Client: The target is the addiction module toxin RelE, the toxic half of a bacterial toxin-antitoxin pair.

Target sequence: MIYELAFDHRALKEWQKLGHTVREQFKKKLSERLINPRVPAAKLHGHTDRYKIKLRASGYRLVYQVIDEKVVLLVISVGKREGSDVYHMADTR

Starting nanobody: QLQLVESGGGLVQAGGSMRLSCAASRNTAGIPVGWHRQAPGKQRELVAKIRREITDYADSVKGRFTISRDNTKNTVYLQMNSLKVEDTAVYYCAAMVEVIDLSYWGQGTQVTVSS

Co-folded model of the target and the binder:
């Protein structure tokens, strides 16, 4: 089963602000996660079924949630890791 | 890994019919799947799209082509009737994640319509 991709409306704005290179790197990672969304090493604690994608060279992070009953991967936030901003933004959403 | 394999193409006379198949290695019921075509010297164009139960068609093929899905076989079909010489093209199947401009493509199958 391949998951449908959806965005929190704030995360979509963050996605649209990404540079081309960062966006292409996330697209490659998302293409893999849409097939296998539950990656144990990427799981975030404190939230039900939330996971991260890291781009180590650029310092960008993407947080998503797996919604099995809808077969949806929901992007919660996208941003740089500076001061854990991306994770803080995800926590409020 | 999502793999898409097209089949069913070949040579057909104008006015004839042909059915293309797109076999997927995984269930794609939750995402849009489309048939695209590229004629020599032309840009690739969307011909038909199915998302869940909703279908959409290019004006040039409405009433002649039908897209359908068999989720038990992970297969999307394109039934092509009343074929015209201008329908000659390589036909590609794609699963599309439009919000991020991501597509998974098959290798294509040639359809040649002779007069």
């Amino acid at each position: 089963m391949i998951y449908e991709l959806a965005f929190d409306h704030r995360a979509l704005k963050e996605w649209q602000k990404l540079g081309h290179t960062v966006r292409e790197q996330f697209k490659k990672k998302l293409s893999e996660r849409l097939i296998n969304p539950r990656v144990p090493a990427a799981k975030l604690h404190g939230h039900t079924d939330r996971y991260k994608i890291k781009l180590r060279a650029s310092g960008y992070r993407l947080v998503y949630q797996v919604i099995d009953e809808k077969v949806v991967l929901l992007v919660i936030s996208v941003g740089k890791r500076e001061g854990s901003d991306v994770y803080h933004m995800a926590d409020t959403r | 890994q999502l793999q898409l394999v097209e089949s069913g193409g070949g040579l057909v006379q104008a006015g004839g019919s042909m059915r293309l198949s797109c076999a997927a290695s995984r269930n794609t019921a939750g995402i849009p799947v489309g048939w695209h075509r590229q004629a020599p010297g032309k840009q690739r164009e969307l011909v038909a799209k199915i998302r869940r139960e909703i279908t959409d068609y290019a004006d040039s093929v409405k009433g002649r082509f039908t897209i359908s899905r068999d989720n038990t076989k992970n297969t999307v079909y394109l039934q092509m009737n009343s074929l015209k010489v201008e329908d000659t093209a390589v036909y590609y199947c794609a699963a599309m994640v439009e919000v991020i401009d991501l597509s998974y493509w098959g290798q294509g199958t040639q359809v040649t319509v002779s007069s």

Where does the nanobody sit?

Consultant: On the target's N-terminal stretch, M1 to F7, and a neighboring helical surface that includes W15, K27, L30, S31, L34 and I35. CDR3 spans both, CDR1 lies along the N-terminus, and CDR2's R51 and R52 form salt bridges with target E4. Numbering is sequential along each chain, not an antibody scheme. All structures and outcomes here are computed, and none is measured in an assay.

Client: The first step is V97L in CDR3, where valine rests against target L5 and L34. What happens?

Consultant: Predicted affinity is much lower. Leucine only grazes target L34, while binder V99 loses target L5 and binder I100 loses target L30. Its shape probably unsettles the loop, despite the similar chemistry.

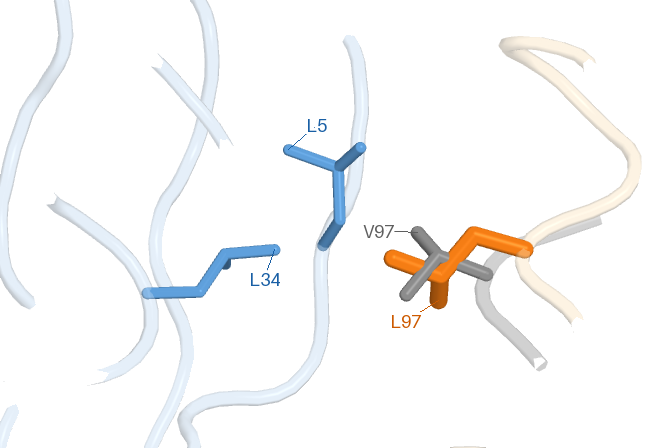
V97L, with the old side chain in gray, the new one in orange, and target L5 and L34 in blue. Each close-up shows one of several predicted models, with close polar atoms joined by dashes; the text follows the consensus of the predictions, so the two can differ.

Client: What about I100Y? This CDR3 isoleucine nestles among target L5, F7, W15, K27 and L30.

Consultant: The variant is expected to be a far weaker binder, and it cannot be placed reliably on the target. This largely hydrophobic pocket may not accommodate a bulky ring with a polar tip.

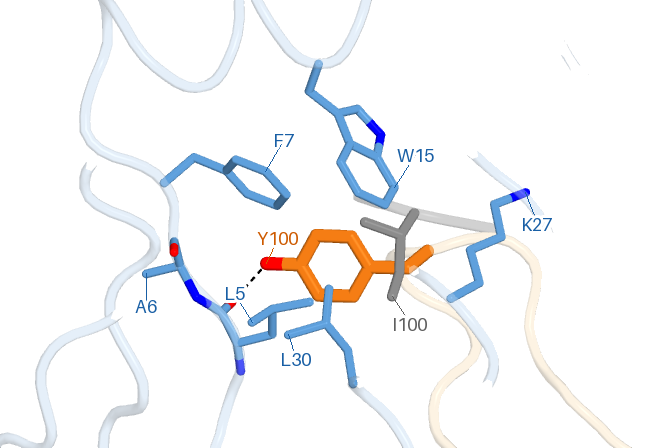
I100Y with target L5, A6, F7, W15, K27 and L30.

Client: CDR3's Y104 touches target I2 and S31 and hydrogen-bonds to the S31 backbone. How does Y104S fare?

Consultant: The modelled interaction gets much weaker, leaving no trustworthy pose to inspect. Serine is presumably too small and polar to cover that surface.

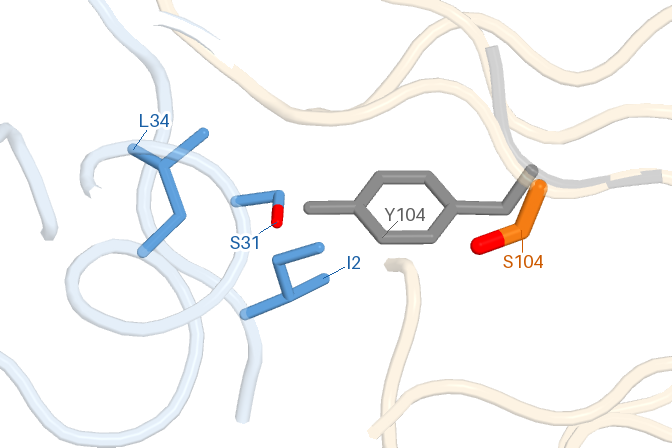
Y104S laid onto the earlier design's pose, with target I2, S31 and L34.

Client: In CDR1, N27 lies against target M1 and shares a backbone hydrogen bond with target I2. What does N27I do?

Consultant: Predicted affinity is about the same, so the starting design remains the current lead. Isoleucine keeps both interactions, likely because a bond between backbones asks little of the side chain.

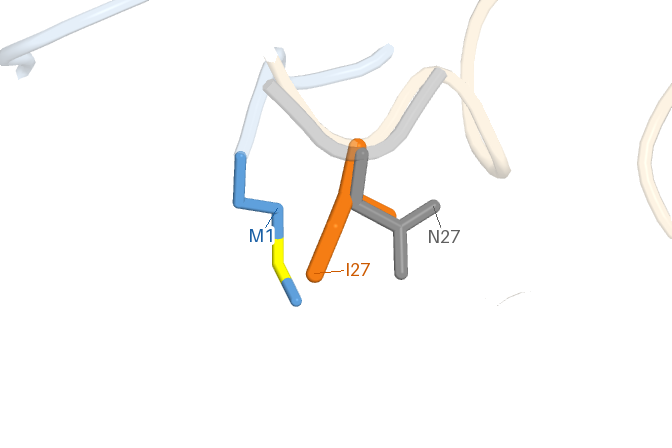
N27I beside target M1.

Client: And L102S, at the CDR3 leucine that leans on target S31?

Consultant: A much weaker binder is expected, with no dependable binding arrangement. Although its target neighbor is polar, leucine may supply nonpolar cover for the helix that serine cannot.

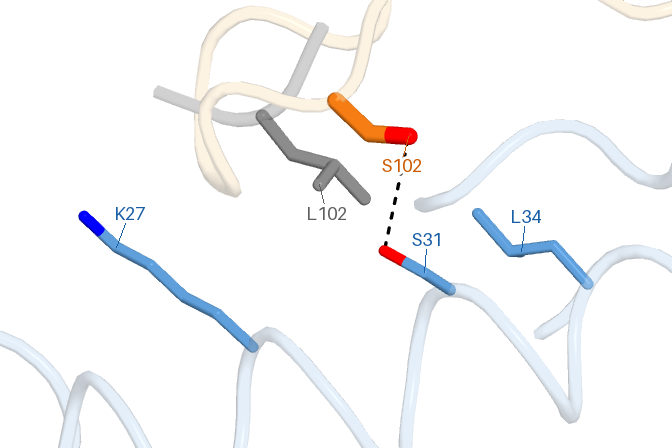
L102S with target K27, S31 and L34.

Client: V97Y returns to the valine over target L5 and L34. What is the result?

Consultant: Predicted affinity is higher, and V97Y becomes the current lead. Tyrosine keeps those contacts, reaches target I2 and E4, and hydrogen-bonds to the backbone of target Y3. That reach plausibly outweighs some packing lost by binder V99 and I100.

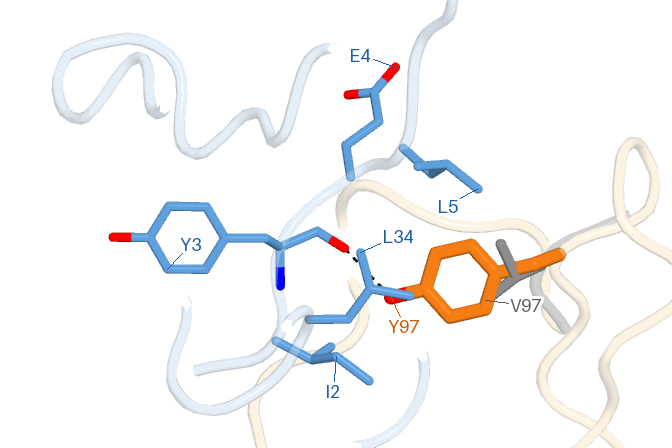
V97Y with target I2, Y3, E4, L5 and L34.

Client: D101 in CDR3 uses its backbone to hydrogen-bond to target K27. How about D101W?

Consultant: The modelled interaction gets weaker. The bond survives, and binder L102 even gains contact with target K27, so the contacts do not explain the drop. Perhaps the large ring is awkward where it finds nothing to pack against.

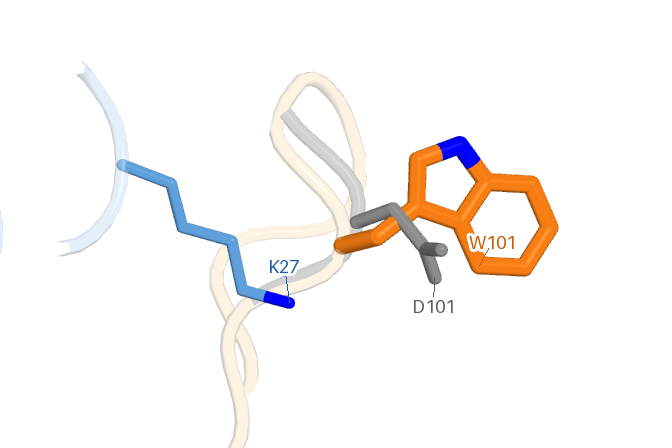
D101W beside target K27.

Client: What does N27A do to the CDR1 residue that touches target M1 and pairs with the target I2 backbone?

Consultant: It leaves predicted affinity essentially unchanged and is not kept. Even alanine preserves both interactions, which again suggests that the backbone does the work here.

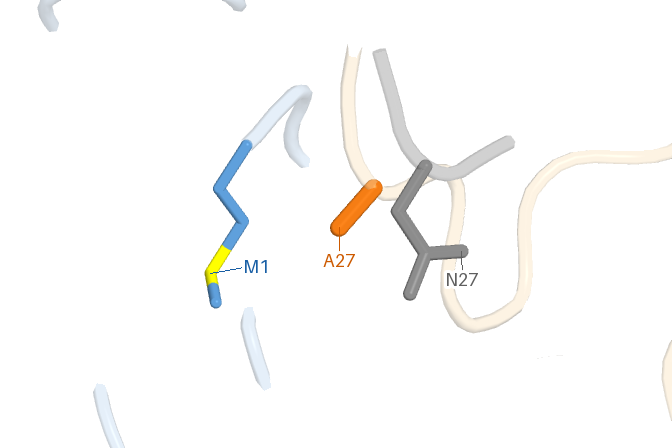
N27A beside target M1.

Client: Its CDR1 neighbor R26 rests on target I35. What comes of R26I?

Consultant: This is expected to be a stronger binder, so the current lead is now R26I/V97Y. Isoleucine still meets target I35, and an uncharged side chain probably suits that hydrophobic partner better. Elsewhere, binder R52 gains a hydrogen bond to the target K70 backbone, and CDR3 picks up target K27 and L30, though binder Y104 loses target I2.

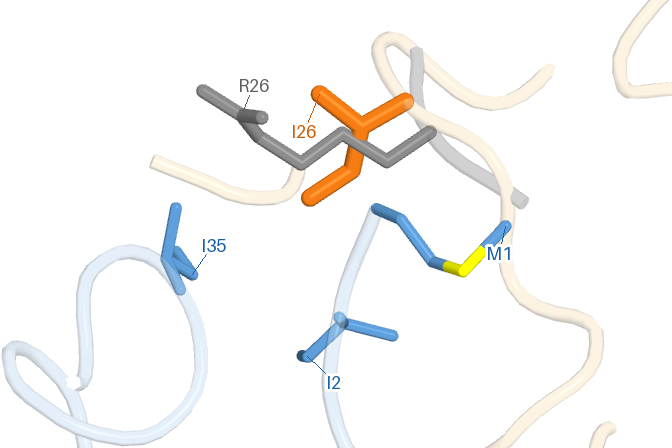
R26I with target M1, I2 and I35.

Client: Y97 now contacts target I2, L5 and L34 and bonds to the target Y3 backbone. What if Y97V restores the valine?

Consultant: The modelled interaction holds about level, and the current lead keeps tyrosine. Valine touches only target L5 and L34, but binder T28, I31 and V99 gain contacts with target I2, E4 and L5, respectively. These may compensate, so tyrosine's advantage seems to depend on the surrounding sequence.

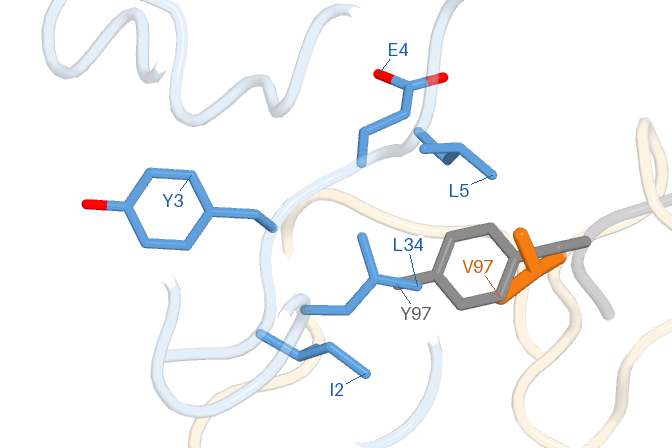
Y97V with target I2, Y3, E4, L5 and L34.

Client: And Y97I, replacing the same tyrosine with the same partners?

Consultant: Here predicted affinity is lower. Isoleucine retains target L5 but loses I2, L34 and the bond to Y3. Since valine is tolerated, precise shape seems to matter more than hydrophobicity alone.

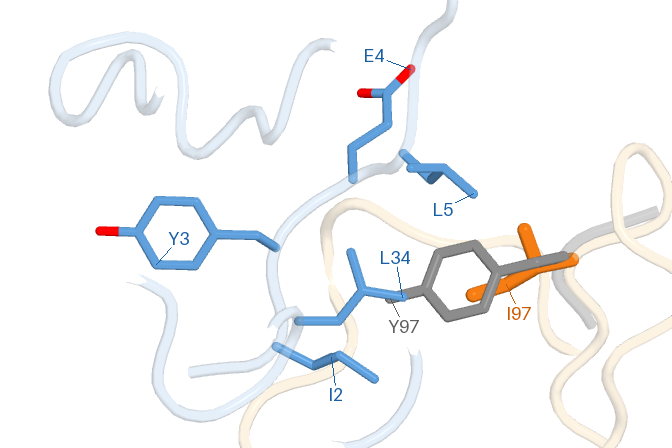
Y97I with target I2, Y3, E4, L5 and L34.

Client: Y97F removes the hydroxyl from the ring that bonds to target Y3. How does that compare?

Consultant: It is expected to be a weaker binder than the current lead. The ring still covers target I2, L5 and L34, but the Y3 bond is gone, as is binder R52's bond to target K70. Those losses may contribute, though valine sheds the same bonds without a penalty.

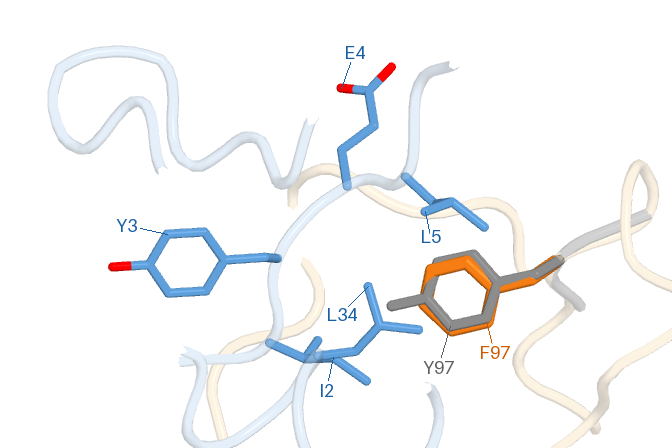
Y97F with target I2, Y3, E4, L5 and L34.

Client: In the current lead, Y104 only brushes target S31. What happens with Y104M?

Consultant: There is little change in predicted affinity, and the mutation is not carried forward. Methionine lies against target I2 and S31. Considering serine's earlier result, the position probably needs some nonpolar bulk, though not necessarily a ring.

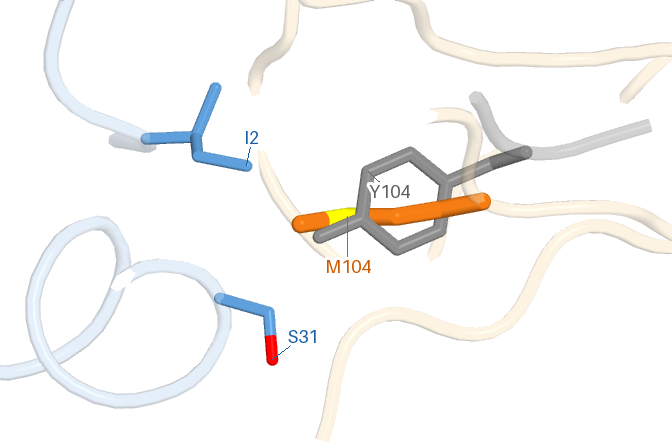
Y104M with target I2 and S31.

Client: What about Y97H, at the tyrosine spanning target I2, L5 and L34 and bonding to Y3?

Consultant: The modelled interaction gets far weaker. Histidine keeps target I2 and L34 but loses L5 and the hydrogen bond. A polar ring likely suits this hydrophobic patch poorly. Leucine, the other large setback at this position, also loses target L5.

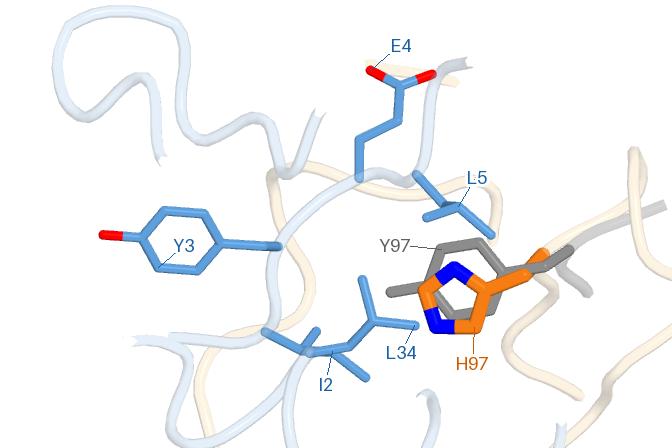
Y97H with target I2, Y3, E4, L5 and L34.

Client: G30 in CDR1 makes only glancing contact with target I2, Y3 and E4. What does G30A do?

Consultant: Predicted affinity is higher, making R26I/G30A/V97Y the current lead. Alanine reaches target V71, while binder I26, T28 and I31 gain contacts with target M1, I2 and E4, respectively. The methyl group may fill a small gap and help seat CDR1.

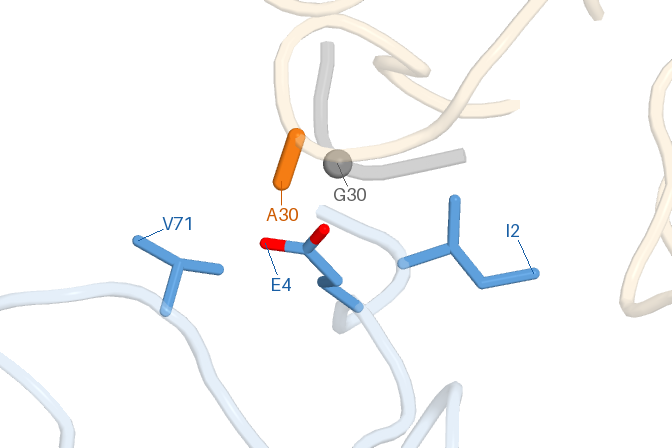
G30A with target I2, E4 and V71.

Client: In this background, Y97 touches target I2, E4, L5 and L34 and still bonds to Y3. How does Y97F fare here?

Consultant: Predicted affinity stays about the same, and tyrosine is retained. Phenylalanine keeps target I2, L5 and L34 while giving up E4 and the hydrogen bond. Possibly a better seated CDR1 makes the hydroxyl dispensable.

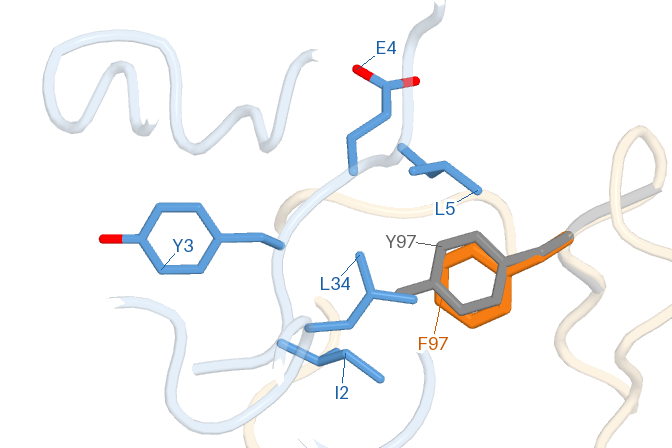
Y97F in the A30 background, with target I2, Y3, E4, L5 and L34.

Client: D101G removes the side chain from the residue whose backbone bonds to target K27. What follows?

Consultant: The modelled interaction is about as strong as before, so the current lead stands. Glycine makes the same bond, suggesting that aspartate's charge adds little, even beside a lysine.

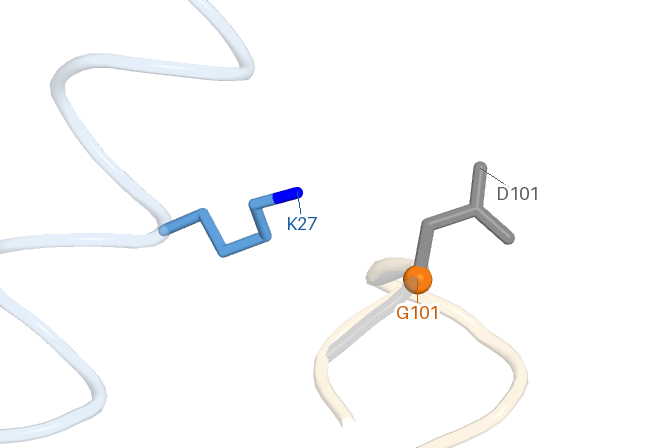
D101G beside target K27.

Client: Binder L102 now lies against target K27 and S31. What is the effect of L102R?

Consultant: A weaker binder is expected. Arginine still touches target K27 and hydrogen-bonds to S31, but binder I100 loses target L30. A positive charge near the lysine may be unfavorable and, as with serine, a polar group seems a poor substitute for leucine's packing.

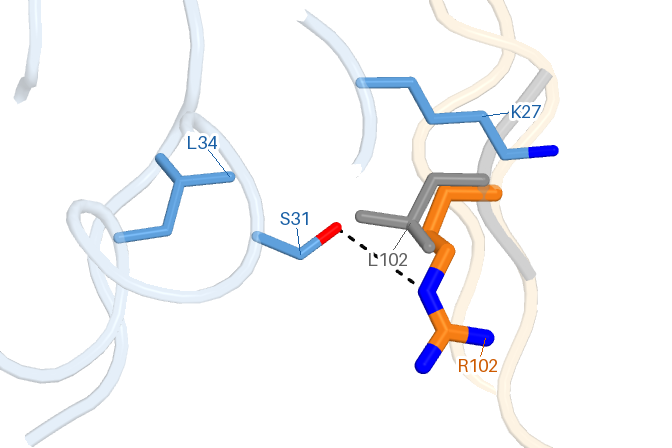
L102R with target K27, S31 and L34.

Client: Which design comes out best overall?

Consultant: R26I/G30A/V97Y, which has a confidently modelled interface and much higher predicted affinity than the start.

Final sequence: QLQLVESGGGLVQAGGSMRLSCAASINTAAIPVGWHRQAPGKQRELVAKIRREITDYADSVKGRFTISRDNTKNTVYLQMNSLKVEDTAVYYCAAMYEVIDLSYWGQGTQVTVSS

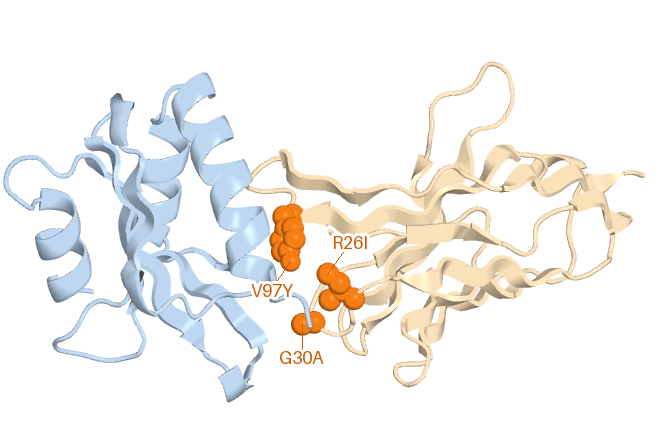
The whole final complex, with the target pale blue, the binder pale orange and the side chains of R26I/G30A/V97Y as orange spheres.

Client: So what does this target want from a binder?

Consultant: The predictions favor a largely hydrophobic CDR3, with I100 in the pocket formed by target L5, F7, W15 and L30, L102 against target K27 and S31, and a sizeable residue such as tyrosine or methionine at 104. At binder position 97, over target L5 and L34, tyrosine is the most consistent choice. Valine and phenylalanine match it only in some backgrounds.

In CDR1, they favor isoleucine at 26 against target I35 and alanine at 30 against target V71. Binder positions 27 and 101 hydrogen-bond through their backbones and tolerate small side chains. Binder R51 and R52 pair with target E4, though no step tests their importance.

The predictions argue against leucine, isoleucine or histidine at binder position 97, tyrosine at 100, tryptophan at 101, serine or arginine at 102, and serine at 104.